# Fitting a nanobody to the helices and tail of GldC

This site on GldC, a gliding motility protein from a Flavobacteriales bacterium, posed a problem of mixed chemistry. Methionines and other nonpolar side chains lay among acidic and basic residues on a helical surface, next to the chain's C-terminal tail. A binder had to cover the greasy parts while accommodating the charges around them.

Target sequence: MKKEIKFTVTLDENHIPEKLEWTASEGGGVSQEEIKALMISVWDGNEKVAKRVDLWTKEMMVDEMKYFHFQTLMTLADSLDQSTKENVVAEKIRKFGMQIGKEMDILTK

Starting nanobody: DVQLVESGGGLVQPGGSLRLSCAASESIFRGRLMAWYRQGPGEQRELVAVIAKDDETLYADSVKGRFTISRDNAKNMVYLLMSNLRPEDTAVYYCNRFGRGPWGQGTQVTVSS

Numbering runs sequentially along each chain and follows no antibody scheme. All structures and binding effects described here were computed, and none was measured. Each round mutated the reference, meaning the best design up to that point, and was compared with it.

## The CDR3 edge and the methionine patch

Round 1 made R100N in CDR3, where the arginine only grazed the target's T75, D78, S79 and Q82. Predicted binding was essentially unchanged. The asparagine kept just a faint contact with T75, suggesting that the arginine contributed little in this setting. The starting design remained the reference.

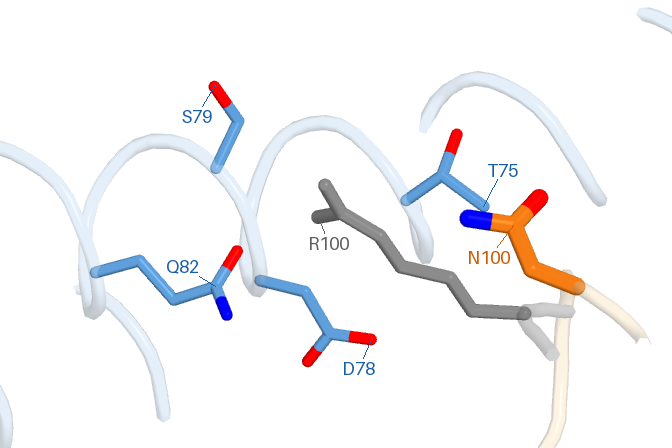
R100N beside the target's T75, D78, S79 and Q82, with the old side chain gray, the new one orange and target residues blue. Throughout, dashed lines are the polar contacts of just the one model drawn; only those that persist from model to model count as bonds in the text.

In round 2, L58Y replaced a CDR2 leucine that lay against the target's M98 and the tail residues L107, T108 and K109. This reduced predicted binding, and the mutation was dropped. No reliable pose emerged, but a rigid ring may have been a poor fit for the space between helix and tail.

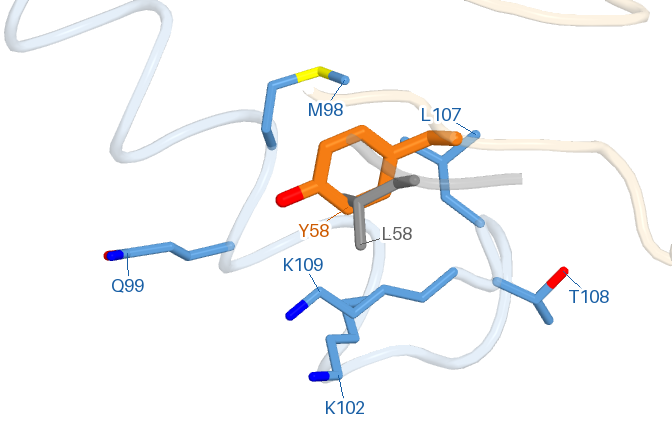
L58Y with the target's M98, Q99, K102, L107, T108 and K109.

Round 3 tested L33D in CDR1, at a leucine resting on the target's M74, R94 and M98. Predicted binding was reduced here too, and the complex could not be modelled with confidence. Although R94 offered a possible charge partner, putting a carboxylate against methionines probably cost too much in lost hydration.

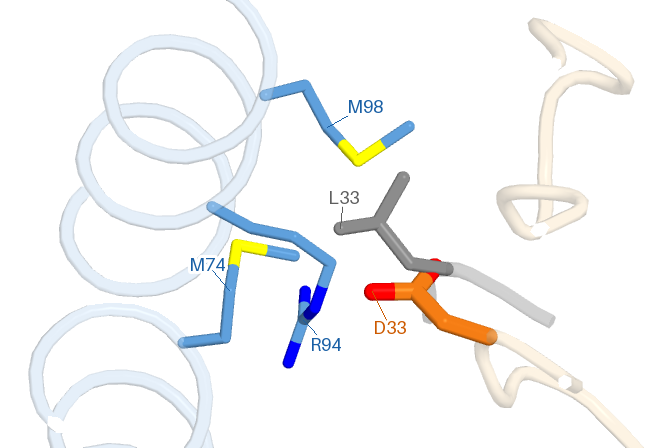
L33D near the target's M74, R94 and M98.

## Across the helical face

Round 4 combined R32Q+A52L+Y59W. The binder's R32 had formed a salt bridge with the target's D78 while lying close to the like-charged R94. A52 had brushed the target's K95 and M98, and Y59 had hydrogen-bonded to T108, including backbone to backbone. The combination reduced predicted binding and was set aside. Losing the charge pair or enlarging the ring beside the tail could have been responsible, but there was no dependable pose to distinguish them.

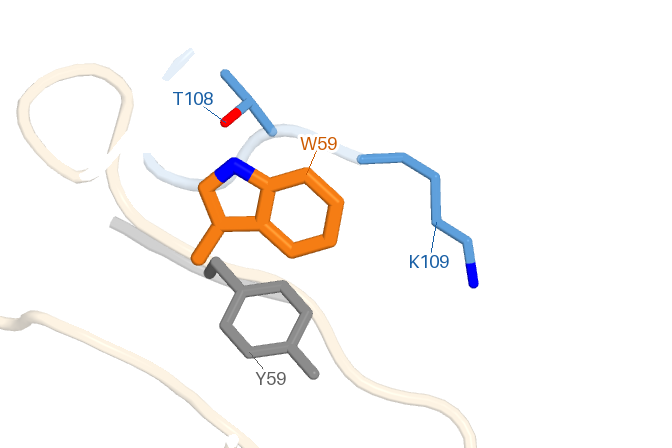
Y59W beside the target's T108 and K109.

A52L appeared again in round 5, as part of A52L+F98I+G99E. Besides the alanine's light contacts, this involved the binder's F98, which packed against the target's F70, Q71 and M74, and G99, which skimmed Q71 and T75. Predicted binding improved, and this became the reference.

L52 now packed against the target's K95 and M98, I98 kept the phenylalanine's partners, and E99 found no stable contact. The binder's framework residue K64 reached T108, while L33 left M98 and Y59 lost part of its hydrogen bonding to T108. Leucine filling space over the methionine and the lysine's aliphatic stem was a plausible source of the gain, though no mutation was isolated.

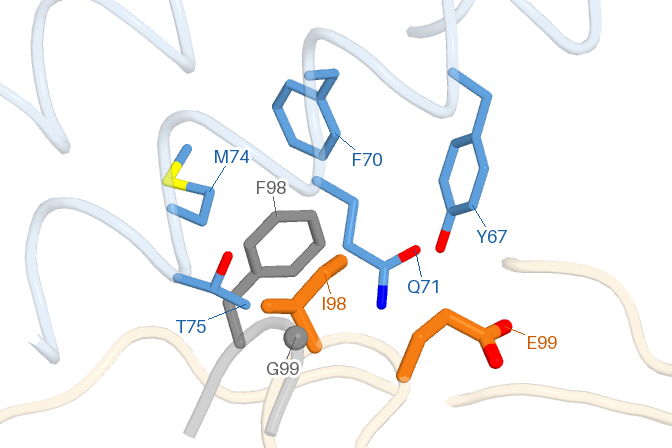
F98I+G99E against the target's Y67, F70, Q71, M74 and T75.

## CDR2 over the target's M98

Round 6 made L58I, at a leucine whose target contacts now spanned M98, K102, L107, T108 and K109. Predicted binding was sharply reduced, with no trustworthy pose, so leucine stayed. Since the two residues are isomers, shape was the likely issue: isoleucine branches nearer the backbone and may not have filled the same space.

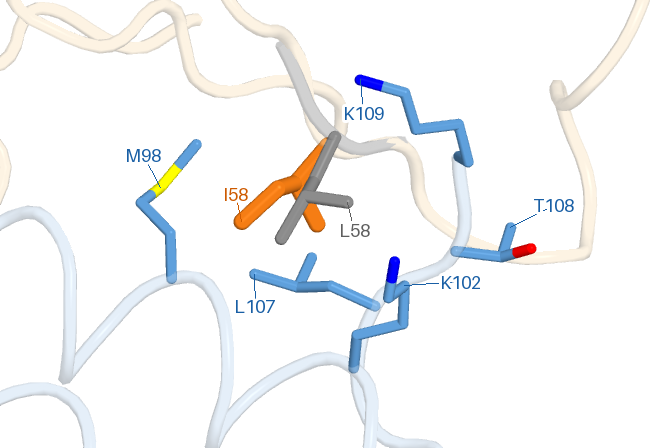
L58I laid onto the reference pose, with the target's M98, K102, L107, T108 and K109.

In round 7, L52Y changed the leucine lying on the target's K95 and M98. The result was a large reduction in predicted binding, and L52 was retained. The binding geometry was left uncertain, but a site that accommodated leucine may have lacked room for a long aromatic side chain.

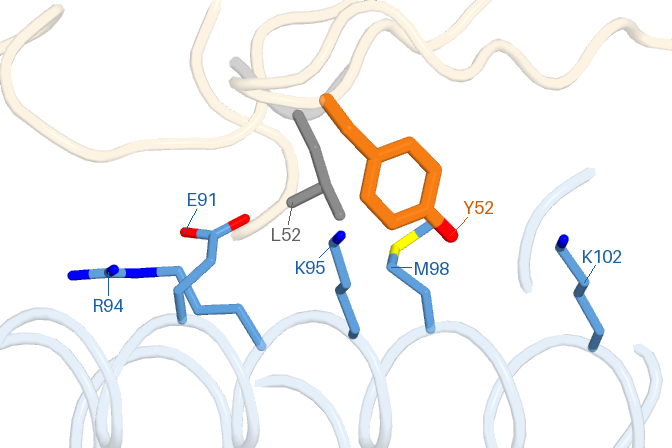
L52Y among the target's E91, R94, K95, M98 and K102.

## CDR1 and the strand beside the tail

Round 8 rewrote part of CDR1 with G31R+R32P+L33P. The glycine had lightly touched the target's E91 and R94, the arginine had paired with D78, and the leucine had rested on M74. Predicted binding was greatly reduced and the variant was discarded. No pose was convincing. Consecutive prolines could have distorted the loop, and the positive charge had also moved from D78's partner to a position near R94.

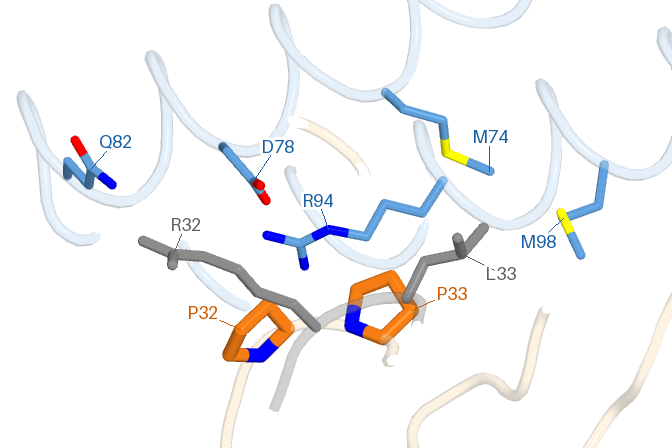
R32P+L33P with the target's M74, D78, Q82, R94 and M98.

Round 9 introduced T57Y+L58F+Y59H. T57 had only glancing contact with the target's M98 and K109, L58 spanned helix and tail, and Y59 shared a backbone hydrogen bond with T108. Again predicted binding was strongly reduced, leaving the reference as it was. The model gave no firm placement. An aromatic residue at 58 was a suspect, given round 2, but its neighbors could also have contributed.

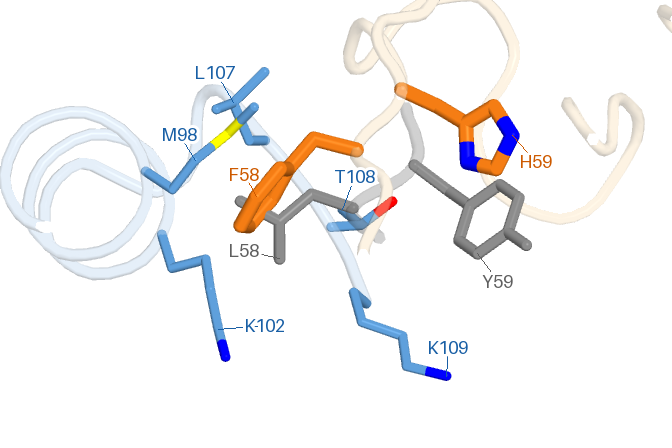
L58F+Y59H beside the target's M98, K102, L107, T108 and K109.

Round 10 tested T57S alone, removing a methyl group from the threonine that brushed the target's M98 and K109. This improved predicted binding, and S57 was carried forward. Serine made the same faint contacts, so these did not explain the gain. A subtle adjustment of the strand was possible.

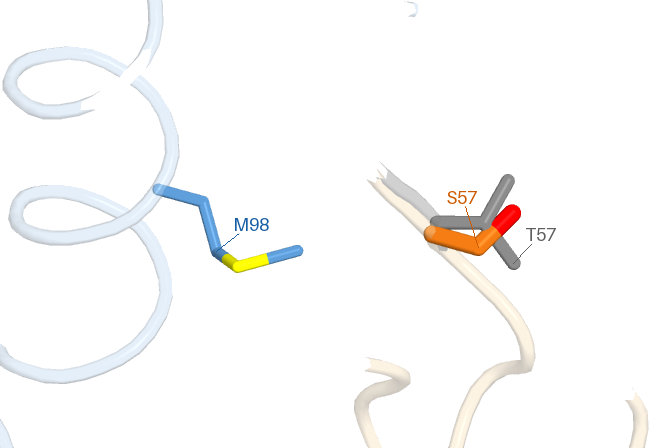
T57S near the target's M98.

## The acidic residues facing the target's K95

In round 11 the mutations were E56T+Y59W+E99F. The binder's E56 had formed a salt bridge with the target's K95 and packed on M98, Y59 had held the backbone of T108, and E99 had just reached T75. Predicted binding was heavily reduced, and none was kept. Threonine could not have preserved the salt bridge, but with two large rings also introduced and no reliable pose, the cause stayed open.

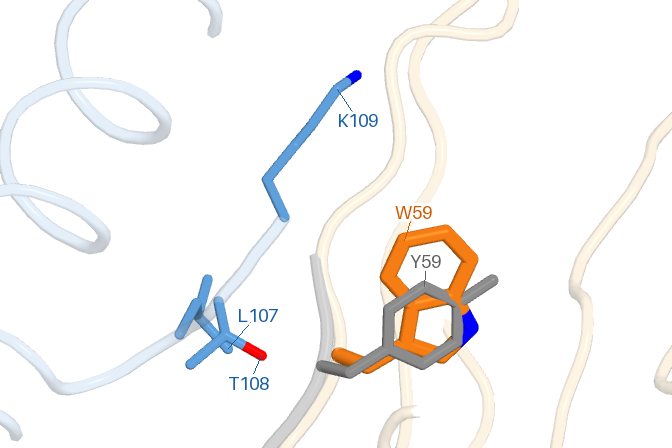
Y59W with the target's L107, T108 and K109.

Round 12 made V50G+L52F+D54E. V50 had packed against the target's M98, L52 against R94, K95 and M98, and D54 had paired with K95. This too reduced predicted binding by a wide margin and was dropped. No clear complex was obtained. Glycine may have left a cavity, phenylalanine may have crowded the helix as suspected for tyrosine, or the longer acid may have been misplaced.

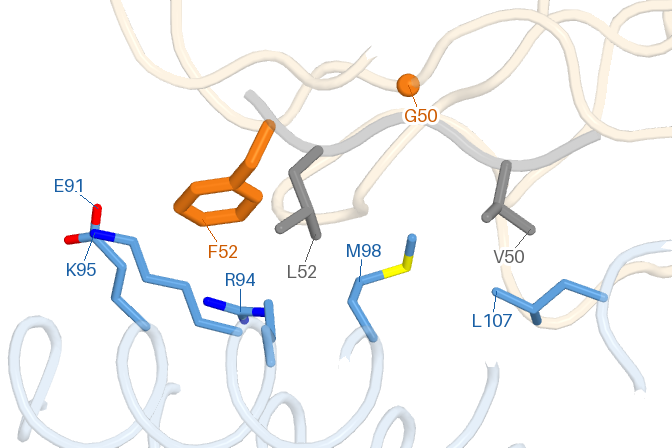
V50G+L52F facing the target's E91, R94, K95, M98 and L107.

Round 13 brought S57N+Y59F+E99R, at the serine grazing the target's M98 and K109, the tyrosine bonded to T108, and the glutamate marginally touching T75. Predicted binding was reduced, so the reference stood.

N57 hydrogen-bonded to the target's K109, F59 preserved the backbone bond to T108, and R99 hardly touched T75. The binder's G31 gained a backbone hydrogen bond to R94, and L33 regained M98. However, D54 and E56 both lost their salt bridges to K95, and E56 came off M98. Those losses probably outweighed the new contacts, though they could not be traced to one mutation.

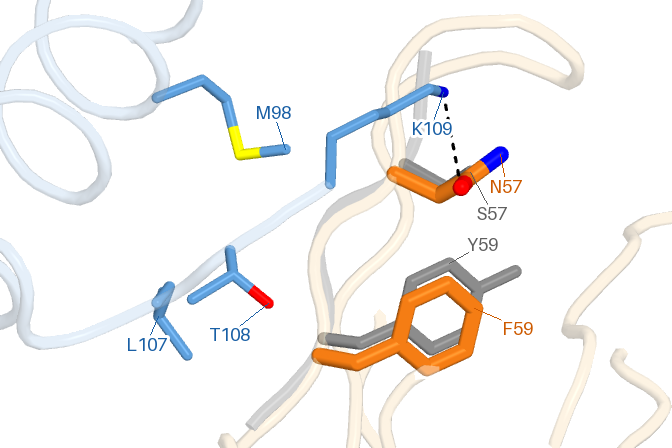
S57N+Y59F beside the target's M98, L107, T108 and K109.

## CDR1 at the target's M74 and D78

Round 14 tried L33T, at the leucine packed on the target's M74. Predicted binding stayed about level, and the reference was not replaced. Threonine still reached M74, although the binder's R32 lost its packing on D78 and L47 its packing on L107. A smaller, uncharged residue with a methyl group apparently sufficed where aspartate had not.

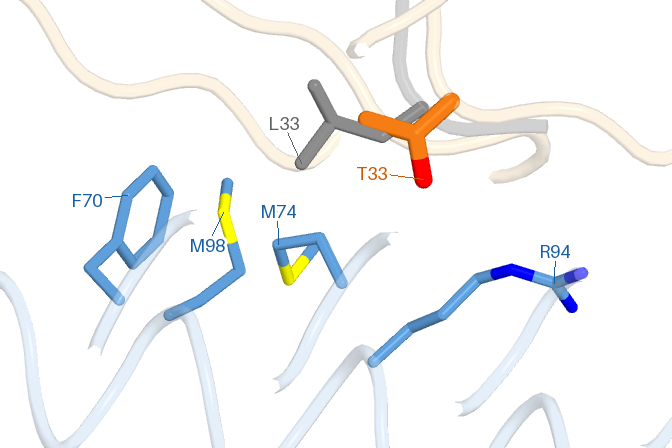
L33T with the target's F70, M74, R94 and M98.

Round 15 tested that mutation within R32K+L33T+E99G. R32 had both packed and formed a salt bridge with the target's D78, L33 had lain on M74, and E99 had barely met T75. Predicted binding improved, and all three were carried forward.

K32 packed against the target's D78 without a salt bridge, T33 held M74, and the restored G99 skimmed Q71 and T75. The binder's R100 gained packing on T75 and, in this design, paired with D78. Glycine may have let CDR3 settle closer to the helix. As L33T alone had been neutral, the gain probably needed at least one of the other mutations.

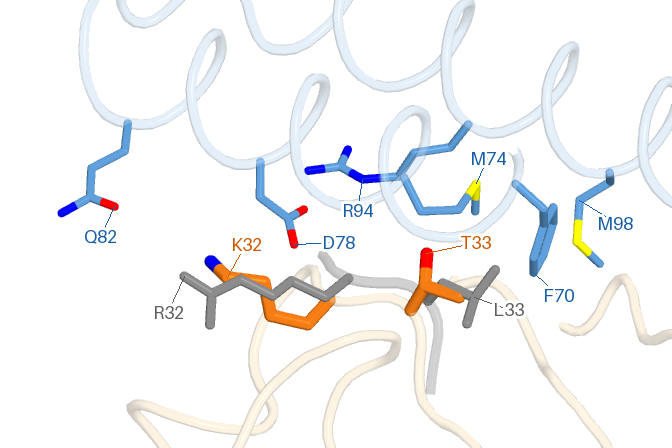
R32K+L33T with the target's F70, M74, D78, Q82, R94 and M98.

## The junction of helix and tail

In round 16, L58T altered the leucine that contacted the target's M98, K102, L107, T108 and K109. A large reduction in predicted binding followed, and leucine was kept.

T58 still packed on M98 and L107 and hydrogen-bonded to the backbone of T108, but no longer packed against either lysine. Elsewhere on the binder, E56 gained a salt bridge to K102 but left M98, Y59 added hydrogen bonding to T108 but left K109, and D61 met T108. The extra polar contacts apparently could not replace leucine's packing. Like isoleucine, threonine branches close to the backbone.

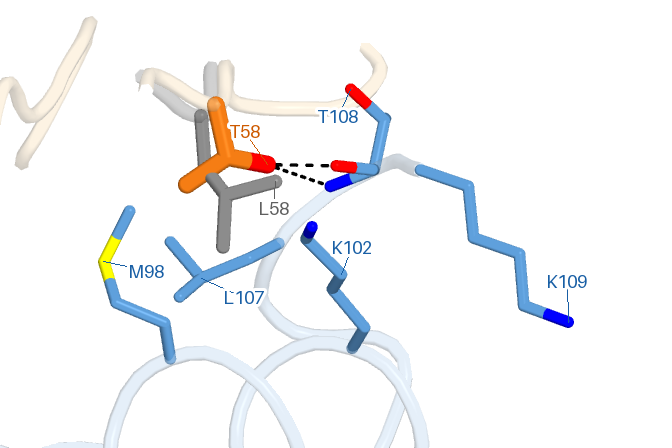
L58T against the target's M98, K102, L107, T108 and K109.

Round 17 combined L52F+S57P+L58F, changing both leucines that covered the target's M98 and the serine that lightly touched M98 and K109. Predicted binding was severely reduced, and the variant was rejected. Its pose was unresolved. Aromatic residues had already fared poorly at both leucine positions, and proline may also have disturbed the strand.

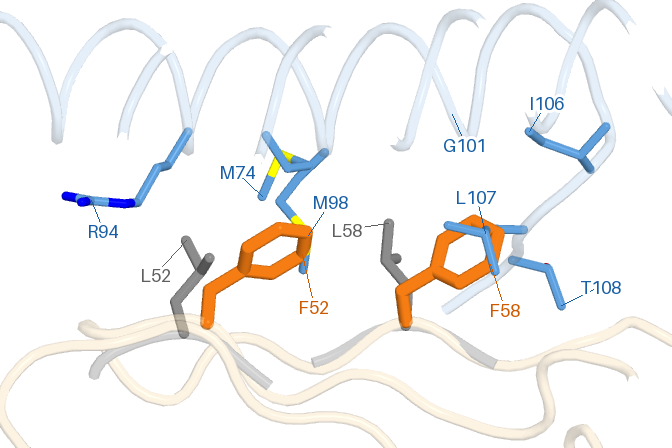
L52F+L58F laid onto the reference pose, with the target's M74, R94, M98, G101, I106, L107 and T108.

## CDR3 along the target's T75

Round 18 made G99Y, at the glycine skimming the target's Q71 and T75. It reduced predicted binding, so glycine remained. Tyrosine packed on T75, but the binder's R100 lost its own packing there and K32 came away from D78. The ring seemed to gain its contact at its neighbors' expense.

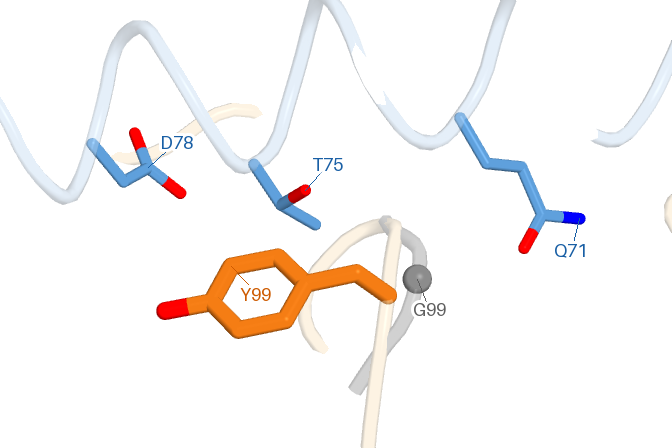
G99Y beside the target's Q71, T75 and D78.

Round 19 tested S57Q+G99Q+R100S. The serine and glycine had made only light contacts, whereas R100 had packed on the target's T75 and formed a salt bridge with D78. Predicted binding was greatly reduced, and the reference held.

The binder's Q57 still only brushed M98 and K109, its Q99 packed on T75, and S100 had no lasting contact. K32 lost D78, and Y59 lost K109. The arginine, dispensable in round 1, may have mattered more once it engaged D78, although the accompanying mutations prevented a clean test.

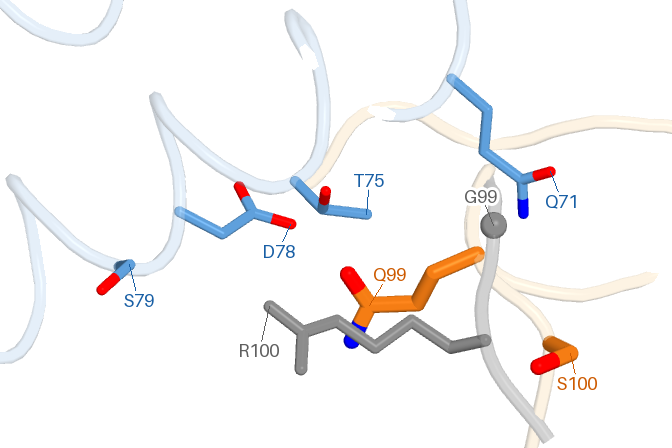
G99Q+R100S with the target's Q71, T75, D78 and S79.

## What this surface asks of a binder

The best design came from round 15 and differed from the start by R32K+L33T+A52L+T57S+F98I. Its predicted binding was greatly improved over the starting nanobody, and its interface was modelled with moderate confidence.

Final nanobody: DVQLVESGGGLVQPGGSLRLSCAASESIFRGKTMAWYRQGPGEQRELVAVILKDDESLYADSVKGRFTISRDNAKNMVYLLMSNLRPEDTAVYYCNRIGRGPWGQGTQVTVSS

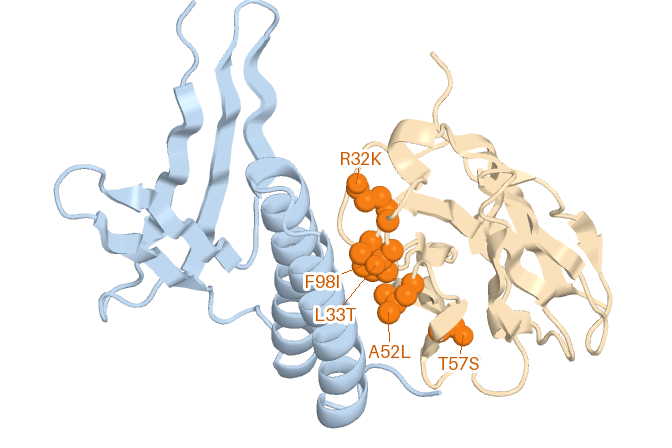
The final complex, with the target pale blue, the binder pale orange and side chains that differ from the start shown as orange spheres.

The predictions favored aliphatic cover over the target's M98, supplied by the binder's V50, L52 and L58. Position 58 had the clearest requirement: leucine joined helix to tail, and tyrosine, isoleucine and threonine each reduced predicted binding on their own. Serine was preferred to threonine next door at 57. The binder's Y59 held the target's tail through a backbone bond to T108, with framework residues L47 and K64 packing nearby.

Around this core, the preferred models placed acids at 54 and 56 against the target's K95, and basic residues at 32 and 100 near D78. The target's M74 was covered by an uncharged leucine or threonine at 33 and a hydrophobic residue at 98, while glycine at 99 appeared to leave room for R100.

The predictions argued against aromatic rings at 52 and 58, tyrosine at 99 and aspartate at 33. Prolines in CDR1 or CDR2 and tryptophan at 59 also looked unfavorable, though they were tested only in combinations. New hydrogen bonds did not improve predicted binding when they came at the cost of the leucine packing or the salt bridges to K95.